User: The target is a resolvase/invertase-type recombinase catalytic domain-containing protein from Frankiaceae.

Target sequence: MPVRAALFTRQASGSAAEVPGQHAAFRAACEVRGWSAGGSVGQIGGGFRAWQAVLRLVQRGRYDVVVVDTWDRLSATEAGKIHALRMARRAGVRLLISEEGIDSGDPIGLALVDSLISAGAAVASR

Starting minibinder: MSALEERLERRRELLEVVRDVAEFFEENPDASEDDDPDSYVYVYIPAAPNAAPGEDGSIPIFPRR

A model of the two together, with the target as the first chain:
């Protein structure tokens, strides 16, 4: 049974042109891995409401992994990127950042995600 | 008819995903209070492999007003 992937997209307000490339990257990443490309949940603007929703879909067993095109699609800010990673980790949700090749289902990818979260927490504690 | 069956199956998946997302937003109404006022969330499940949101009649499901 193939891995079922969901896509998270993000675009700036009024910038719908950014979305097709994210879908194309998603389909390519799934094809290379033998994953089933599922649906997407998209965010316009800098919020995390769509991120929360897509994580919920995985938690409920609708999909097995969330795919995001690039690091920058998680958030425009480093603090926001760490926030998104922490949310996925707390939810127990596998995340693939396909451009960077970071997959939290792999031991190396998971260690990187945990290291980034820890670095963010250390900065905040100062 | 395989093509029709695939479209119906994709539509069923879409409705189930919409239900799950809607239930989440009902349970967590405050989650959207810090969002950009122009932002919205949409759900898209392509009817065709290369379709983008809106190209094949798929539409946003959770638009903000």
């Amino acid at each position: 049974m193939p891995v079922r992937a969901a896509l998270f997209t993000r675009q700036a307000s009024g910038s719908a042109a950014e979305v097709p490339g994210q879908h194309a990257a998603f389909r390519a990443a799934c094809e290379v891995r033998g994953w089933s490309a599922g649906g997407s949940v998209g965010q316009i603007g800098g919020g995390f409401r769509a991120w929360q929703a897509v994580l919920r879909l995985v938690q409920r067993g609708r999909y097995d992994v969330v795919v995001v095109d690039t690091w920058d699609r998680l958030s425009a800010t480093e603090a926001g990127k760490i926030h998104a990673l922490r949310m996925a980790r707390r939810a127990g949700v596998r995340l693939l950042i396909s451009e960077e090749g970071i997959d939290s289902g792999d031991p190396i990818g998971l260690a990187l995600v945990d290291s980034l979260i820890s670095a963010g927490a250390a900065v905040a504690s100062r | 008819m395989s093509a029709l069956e695939e479209r119906l199956e994709r539509r069923r998946e879409l409705l189930e995903v919409v239900r799950d997302v809607a239930e989440f937003f009902e349970e967590n109404p405050d989650a959207s209070e810090d969002d950009d006022p122009d932002s919205y969330v949409y759900v898209y499940i392509p009817a065709a492999p290369n379709a983008a949101p809106g190209e094949d009649g798929s539409i946003p499901i959770f638009p903000r007003r």

Every structure here, and every gain, loss or tie in binding, is a computational estimate rather than a measurement.

Is binding better after changing the binder's D to F at position 20 and D to N at position 38, or not?

Model: Better, the predictions say, so this candidate becomes the incumbent. In the first helix, D20 forms salt bridges with target R60 and R62, whereas F20 lies against R56, L57 and R60. A ring plausibly suits the leucine and the arginines' hydrocarbon stems. Binder E23 and E27 lose salt bridges while E13 gains one. Loop residue N38 also settles against target S13, so neither change gets sole credit.

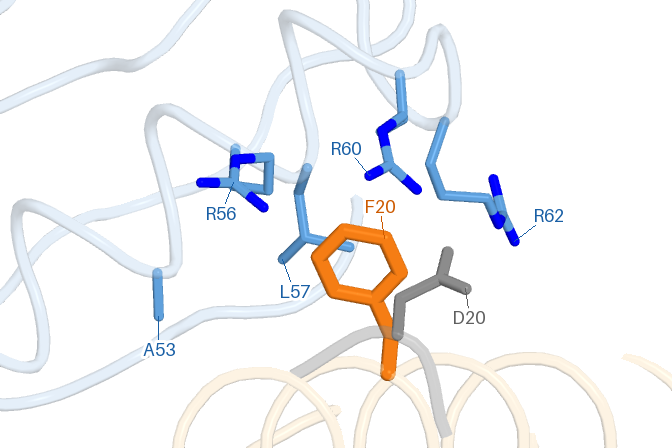
D to F at position 20, with the old side chain gray, the new one orange, and target residues including R56, L57 and R60 blue. Each close-up shows one of several predicted models, with close polar atoms joined by dashes; the discussion ignores those that don't recur across predictions.

User: Would F to D at position 20 and S to D at position 58 leave it binding any differently from the incumbent?

Model: Yes, more weakly by prediction, so both are dropped. The ring covering target L57 is removed, while loop residue S58 has no stable contact to lose. The new complex is too uncertain to describe.

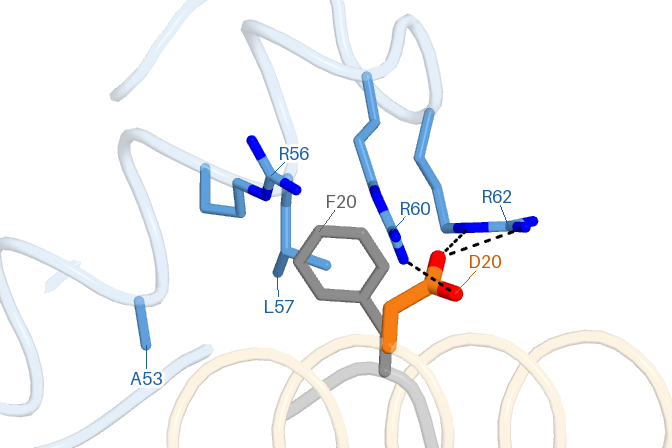
F to D at position 20, beside target R56, L57 and R60.

User: Are F to W at position 25 and P to Q at position 63 bad news for binding?

Model: Yes, predicted binding suffers, and the incumbent stays. Helical F25 rests against target R49 and A53, and P63, in the second strand, grazes R49. Tryptophan may be too bulky, but there is no reliable pose to confirm that.

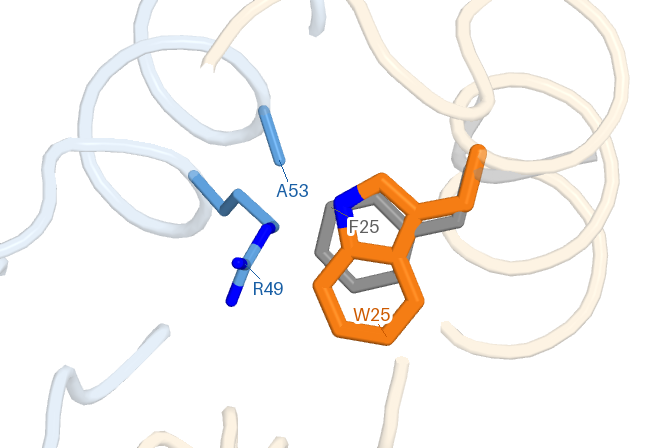
F to W at position 25, beside target R49 and A53.

User: Could S to A at position 32, D to P at position 36 and N to S at position 50 cost the binder some grip?

Model: No, the modelled grip tightens, and all three loop changes carry forward. Where the old residues make no lasting contact, A32 meets target R49, P36 sits against G46, and S50 brushes R27. Binder N28 loses its hydrogen bond to R49, but D35 now engages target Q43, G47 and F48. Proline may stiffen the loop helpfully, though its effect isn't isolated.

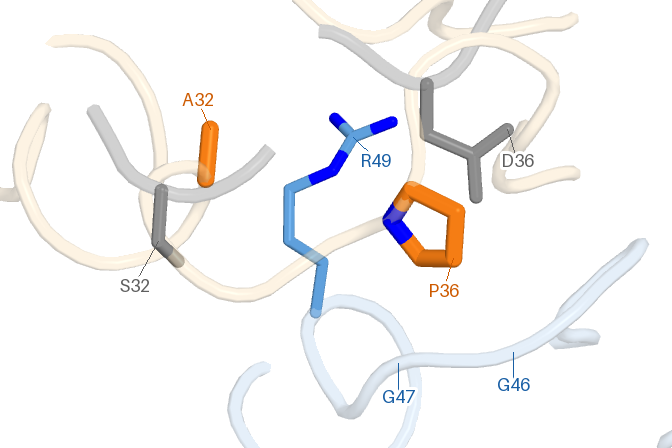
D to P at position 36 and S to A at position 32 near target G46, G47 and R49, with the old binder overlaid on the new pose.

User: Tell me if V to L at position 17 compromises binding.

Model: It doesn't; it strengthens predicted binding and is kept. This helix position shifts from target Y63 to L57, so the longer side chain probably fills the hydrophobic patch better. The gain comes despite binder E13 losing its bonds to target R62 and Y63.

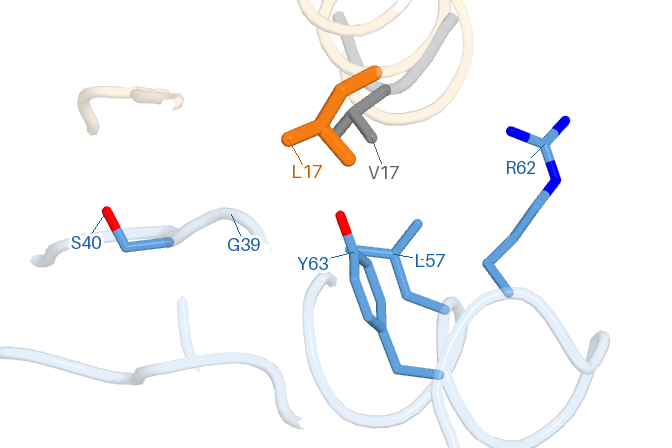
V to L at position 17, near target L57, R62 and Y63.

User: Compared with the incumbent, do D to E at position 35, S to H at position 39 and P to M at position 53 improve binding?

Model: No, computed binding declines sharply, and none is kept. In the incumbent's loops, D35 bonds to target Q43, F48 and R49, S39 touches G45, and P53 meets V19 and H23. Longer glutamate could misalign that polar network, but no dependable structure emerges.

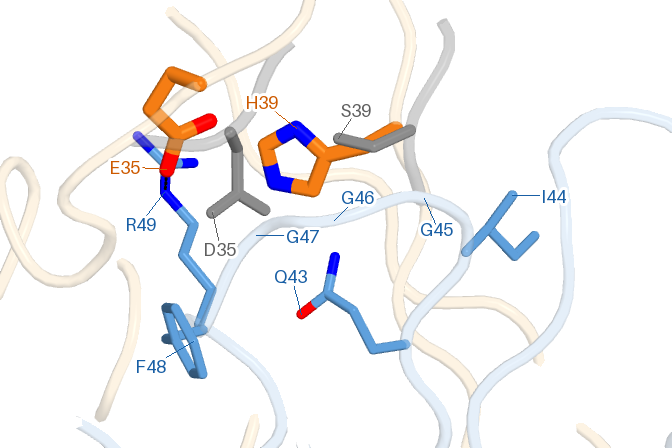
D to E at position 35 and S to H at position 39, along target Q43 through R49.

User: Is binding better after E to Q at position 16, A to I at position 32 and Y to V at position 40?

Model: No, it's predicted to be far worse, so the incumbent holds. E16 and A32 only skim target R62 and R49, respectively, while Y40 pairs its strand backbone with target I44 and packs against it. Valine might lose that packing, though the new arrangement is unresolved.

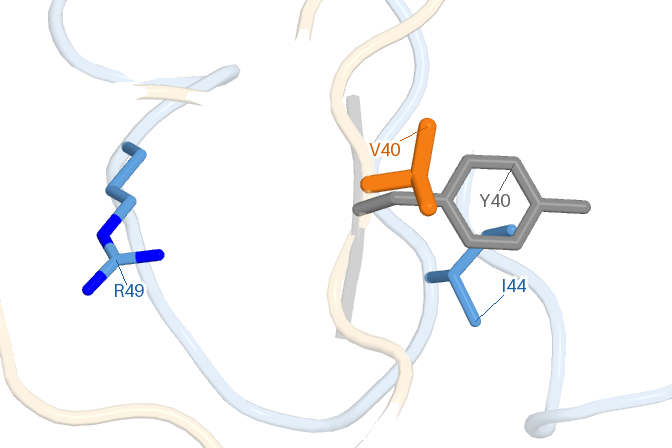
Y to V at position 40, beside target I44 and R49.

User: Would F to V at position 20 and A to D at position 32 make it bind differently?

Model: Yes, much more weakly in the model, and both are discarded. V20 still reaches target L57 but gives up R56, R60 and R62, suggesting that side-chain size matters. D32 sits closer against target R49, yet binder A31 and D35 lose hydrogen bonds nearby. Either change could be responsible.

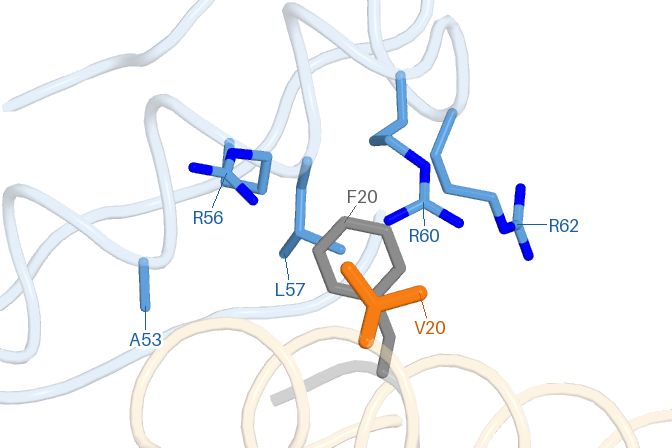
F to V at position 20, facing target R56, L57, R60 and R62.

User: Are F to D at position 20, F to L at position 25 and A to L at position 31 bad news?

Model: Yes, expected binding suffers, so the incumbent remains. D20 touches target L57 and pairs with R62 but leaves R56 and R60. L25 keeps target R49 and loses A53, while loop residue L31 trades a backbone hydrogen bond to target Q52 for packing on R49 and Q52. Lost aromatic coverage is a plausible cause.

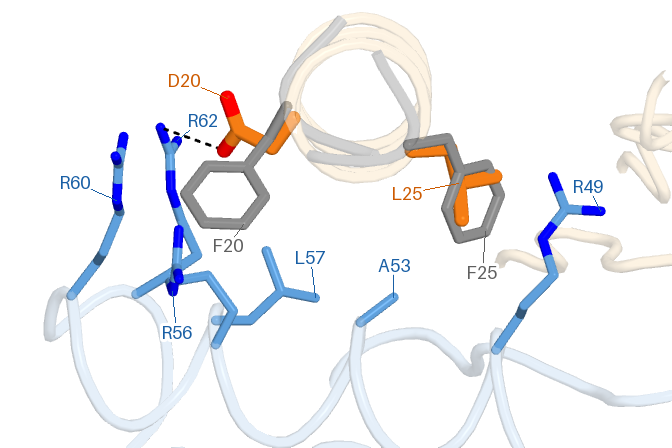
F to D at position 20 and F to L at position 25, near target R49, A53, L57 and R62.

User: Could D to N at position 56 and I to F at position 59 cost some grip?

Model: Yes, the predicted grip loosens greatly, and neither is retained. These loop positions have no consistent target contact before or after. Binder A31 loses a hydrogen bond and S39 gains one, which hardly explains so large a drop.

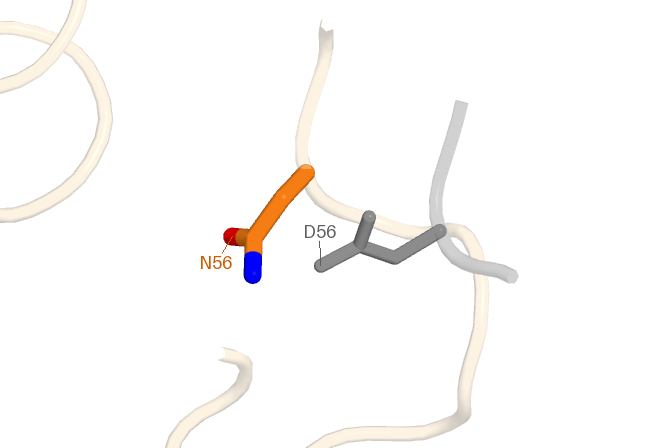
D to N at position 56, with the old binder overlaid on the new pose and no target residue nearby.

User: Tell me if A to P at position 52 compromises binding.

Model: Yes, modelled binding is compromised, so alanine stays. A52 lies against target P20, and proline loses that contact. Binder Y42 also lets go of target T9 and V19, and binder P53 of H23, suggesting that the rigid residue reshapes the loop.

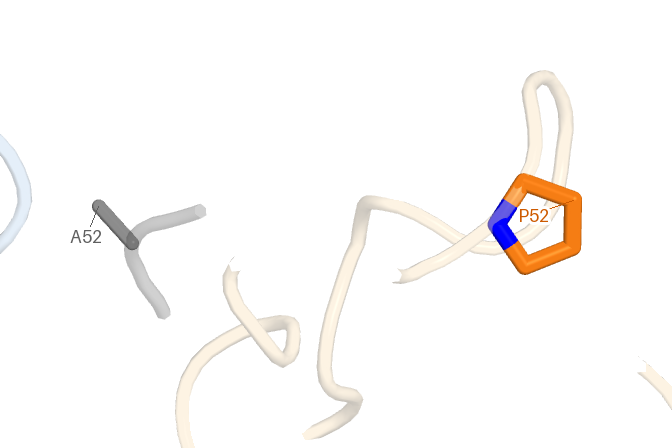
A to P at position 52, with the old binder overlaid on the new pose and no target residue close enough to show.

User: Does S to D at position 39 improve on the incumbent?

Model: No, predicted binding falls steeply, so serine stays. D39 keeps the contact with target G45 and adds hydrogen bonds to Q43, G46 and G47, but binder A31, P36 and Y42 each lose an interaction. Placing another negative charge near binder D35 may cost more than the new bonds repay.

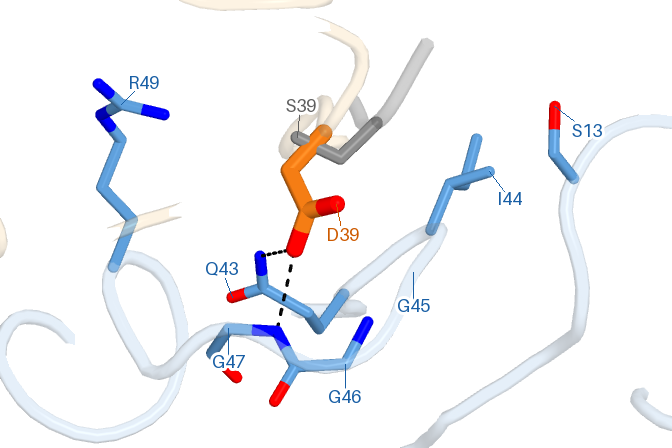
S to D at position 39, beside target Q43, G45, G46 and G47.

User: Is binding better after F to A at position 20, A to D at position 31 and P to G at position 49, or not?

Model: Not; it's computed to be far worse and is set aside. No trustworthy pose results, but alanine is presumably too small to replace F20's ring. A31 and P49 bond through their backbones to target Q52 and R27, respectively, and added charge or flexibility could disturb those loops.

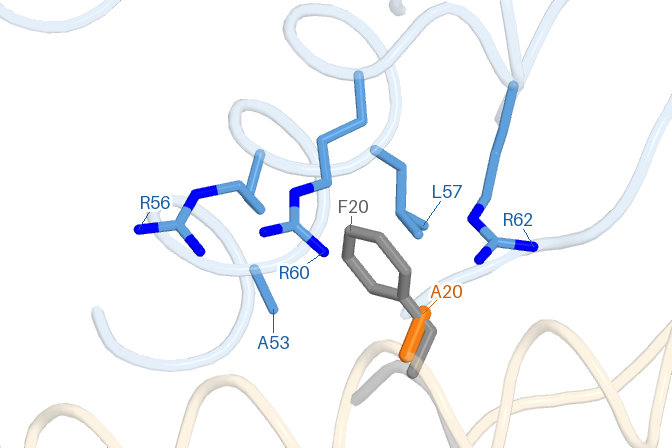
F to A at position 20, opposite target R56, L57 and R60.

User: Would F to W at position 24, F to Y at position 25 and P to S at position 49 alter binding?

Model: Yes, it's predicted to be much weaker, leaving the incumbent in place. The two phenylalanines cover target R49, Q52, A53 and R56, and P49 bonds to R27. Larger, more polar rings may fit that helix poorly, though this candidate's placement is uncertain.

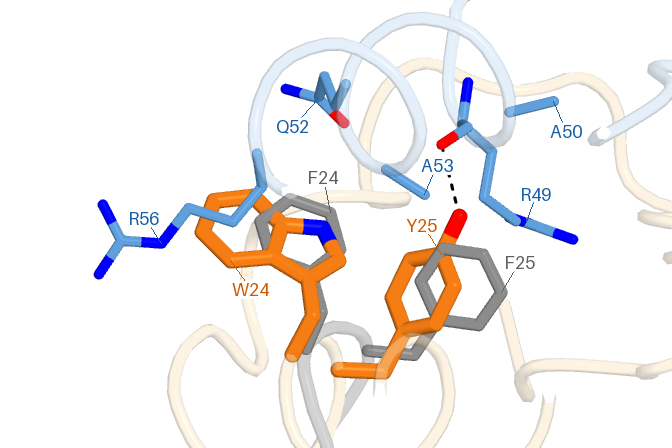
F to W at position 24 and F to Y at position 25, near target R49, Q52, A53 and R56.

User: Are L to V at position 17, F to A at position 20 and P to D at position 36 bad news?

Model: Yes, computed binding suffers badly, and all are rejected. Both side chains touching target L57 shrink, and the proline against target G46 goes. Reduced packing is the likely cause, but the new contacts can't be established.

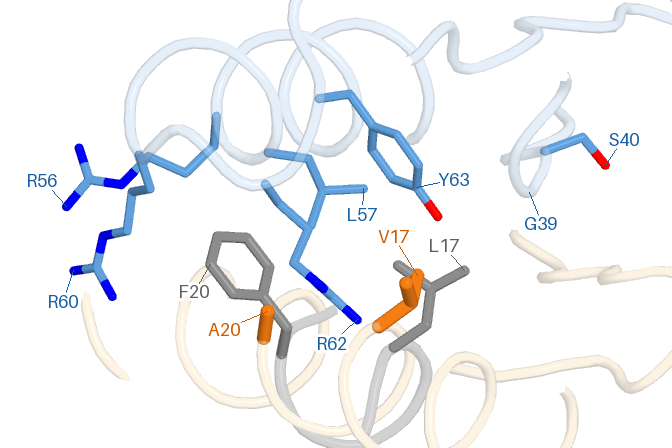
L to V at position 17 and F to A at position 20, near target L57, R60 and Y63.

User: Could R to E at position 19, E to A at position 33 and I to V at position 45 loosen the grip?

Model: No, the predicted grip tightens, making this the incumbent. Helix position 19 and loop position 33 make no persistent contact either way, and position 45 still just grazes target G39. Binder E13 regains its hydrogen bond to target Y63, but the changed residues' own contacts don't explain the gain.

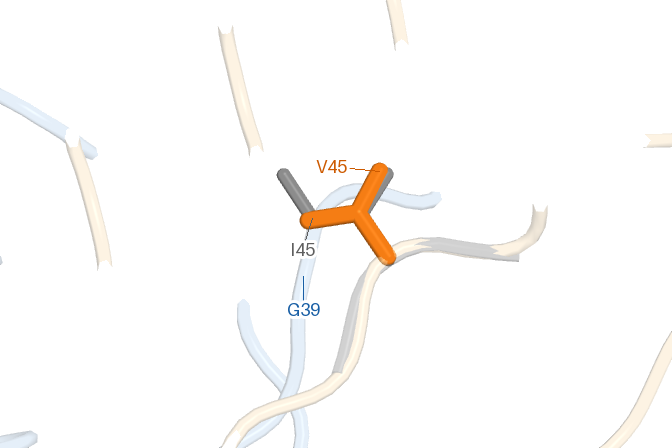
I to V at position 45, beside target G39.

User: Tell me if V to A at position 21, D to T at position 35 and F to D at position 62 compromise binding.

Model: Yes, severely by prediction, so none carries forward. V21 touches target A53, F62's backbone bonds to R49, and D35 holds Q43 and G47 through R49. Neutral threonine cannot keep the salt bridge to R49, which may contribute, though the modelled pose is unreliable.

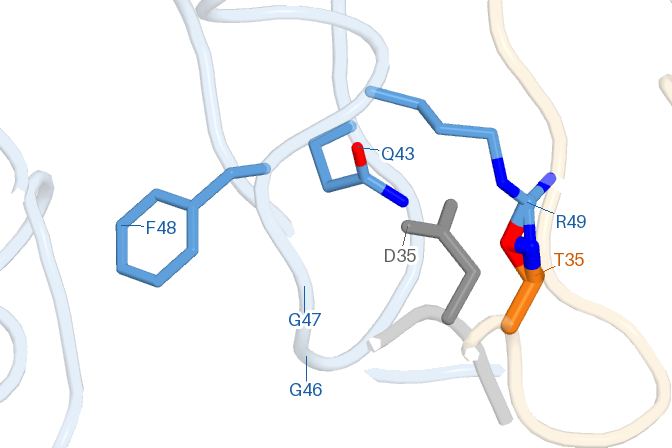
D to T at position 35, near target Q43, G47, F48 and R49.

User: Compared with the incumbent, does I to K at position 61 improve binding?

Model: No, predicted binding is on a par, and isoleucine stays. Neither residue at this second-strand position steadily touches the target, which probably explains the tolerance.

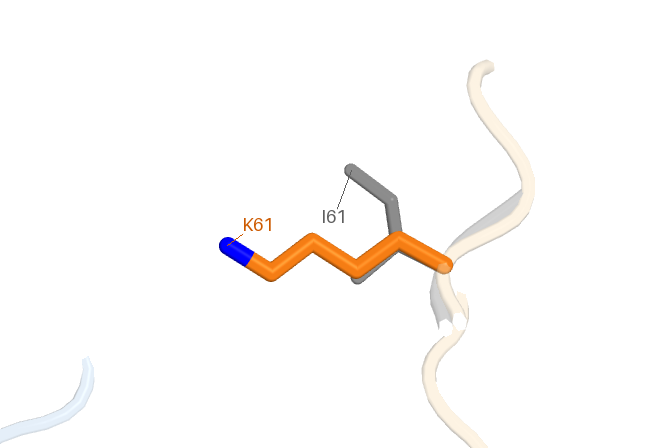
I to K at position 61, with no target residue nearby.

User: Which design is best overall, and what does this target want?

Model: The best is the candidate that adds E19, A33 and V45, predicted to bind far better than the start: MSALEERLERRRELLELVEFVAEFFEENPDAAADDPPNSYVYVYVPAAPSAAPGEDGSIPIFPRR

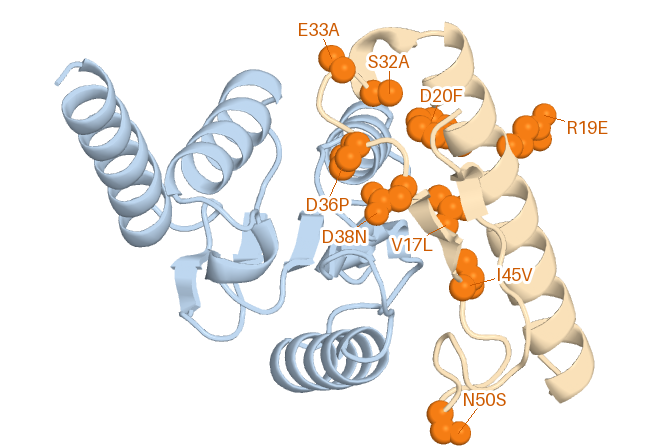
The final complex, with the target pale blue, the binder pale orange and side chains that differ from the start as orange spheres.

The predictions favor a hydrophobic helix face of L17, F20, V21, F24 and F25 against the target helix from R49 to R60. They favor a loop with aspartate at 35 bonding to target Q43, F48 and R49, proline at 36 and a small, neutral serine at 39. Binder Y40, Y42 and Y44 pair backbones with the target strand, while P53 rests on target V19 and H23.

They disfavor aspartate at 39 and proline at 52, each tested alone. Less certainly, because other changes accompany them, they disfavor shrinking F20 or replacing F24, F25, D35 or Y40.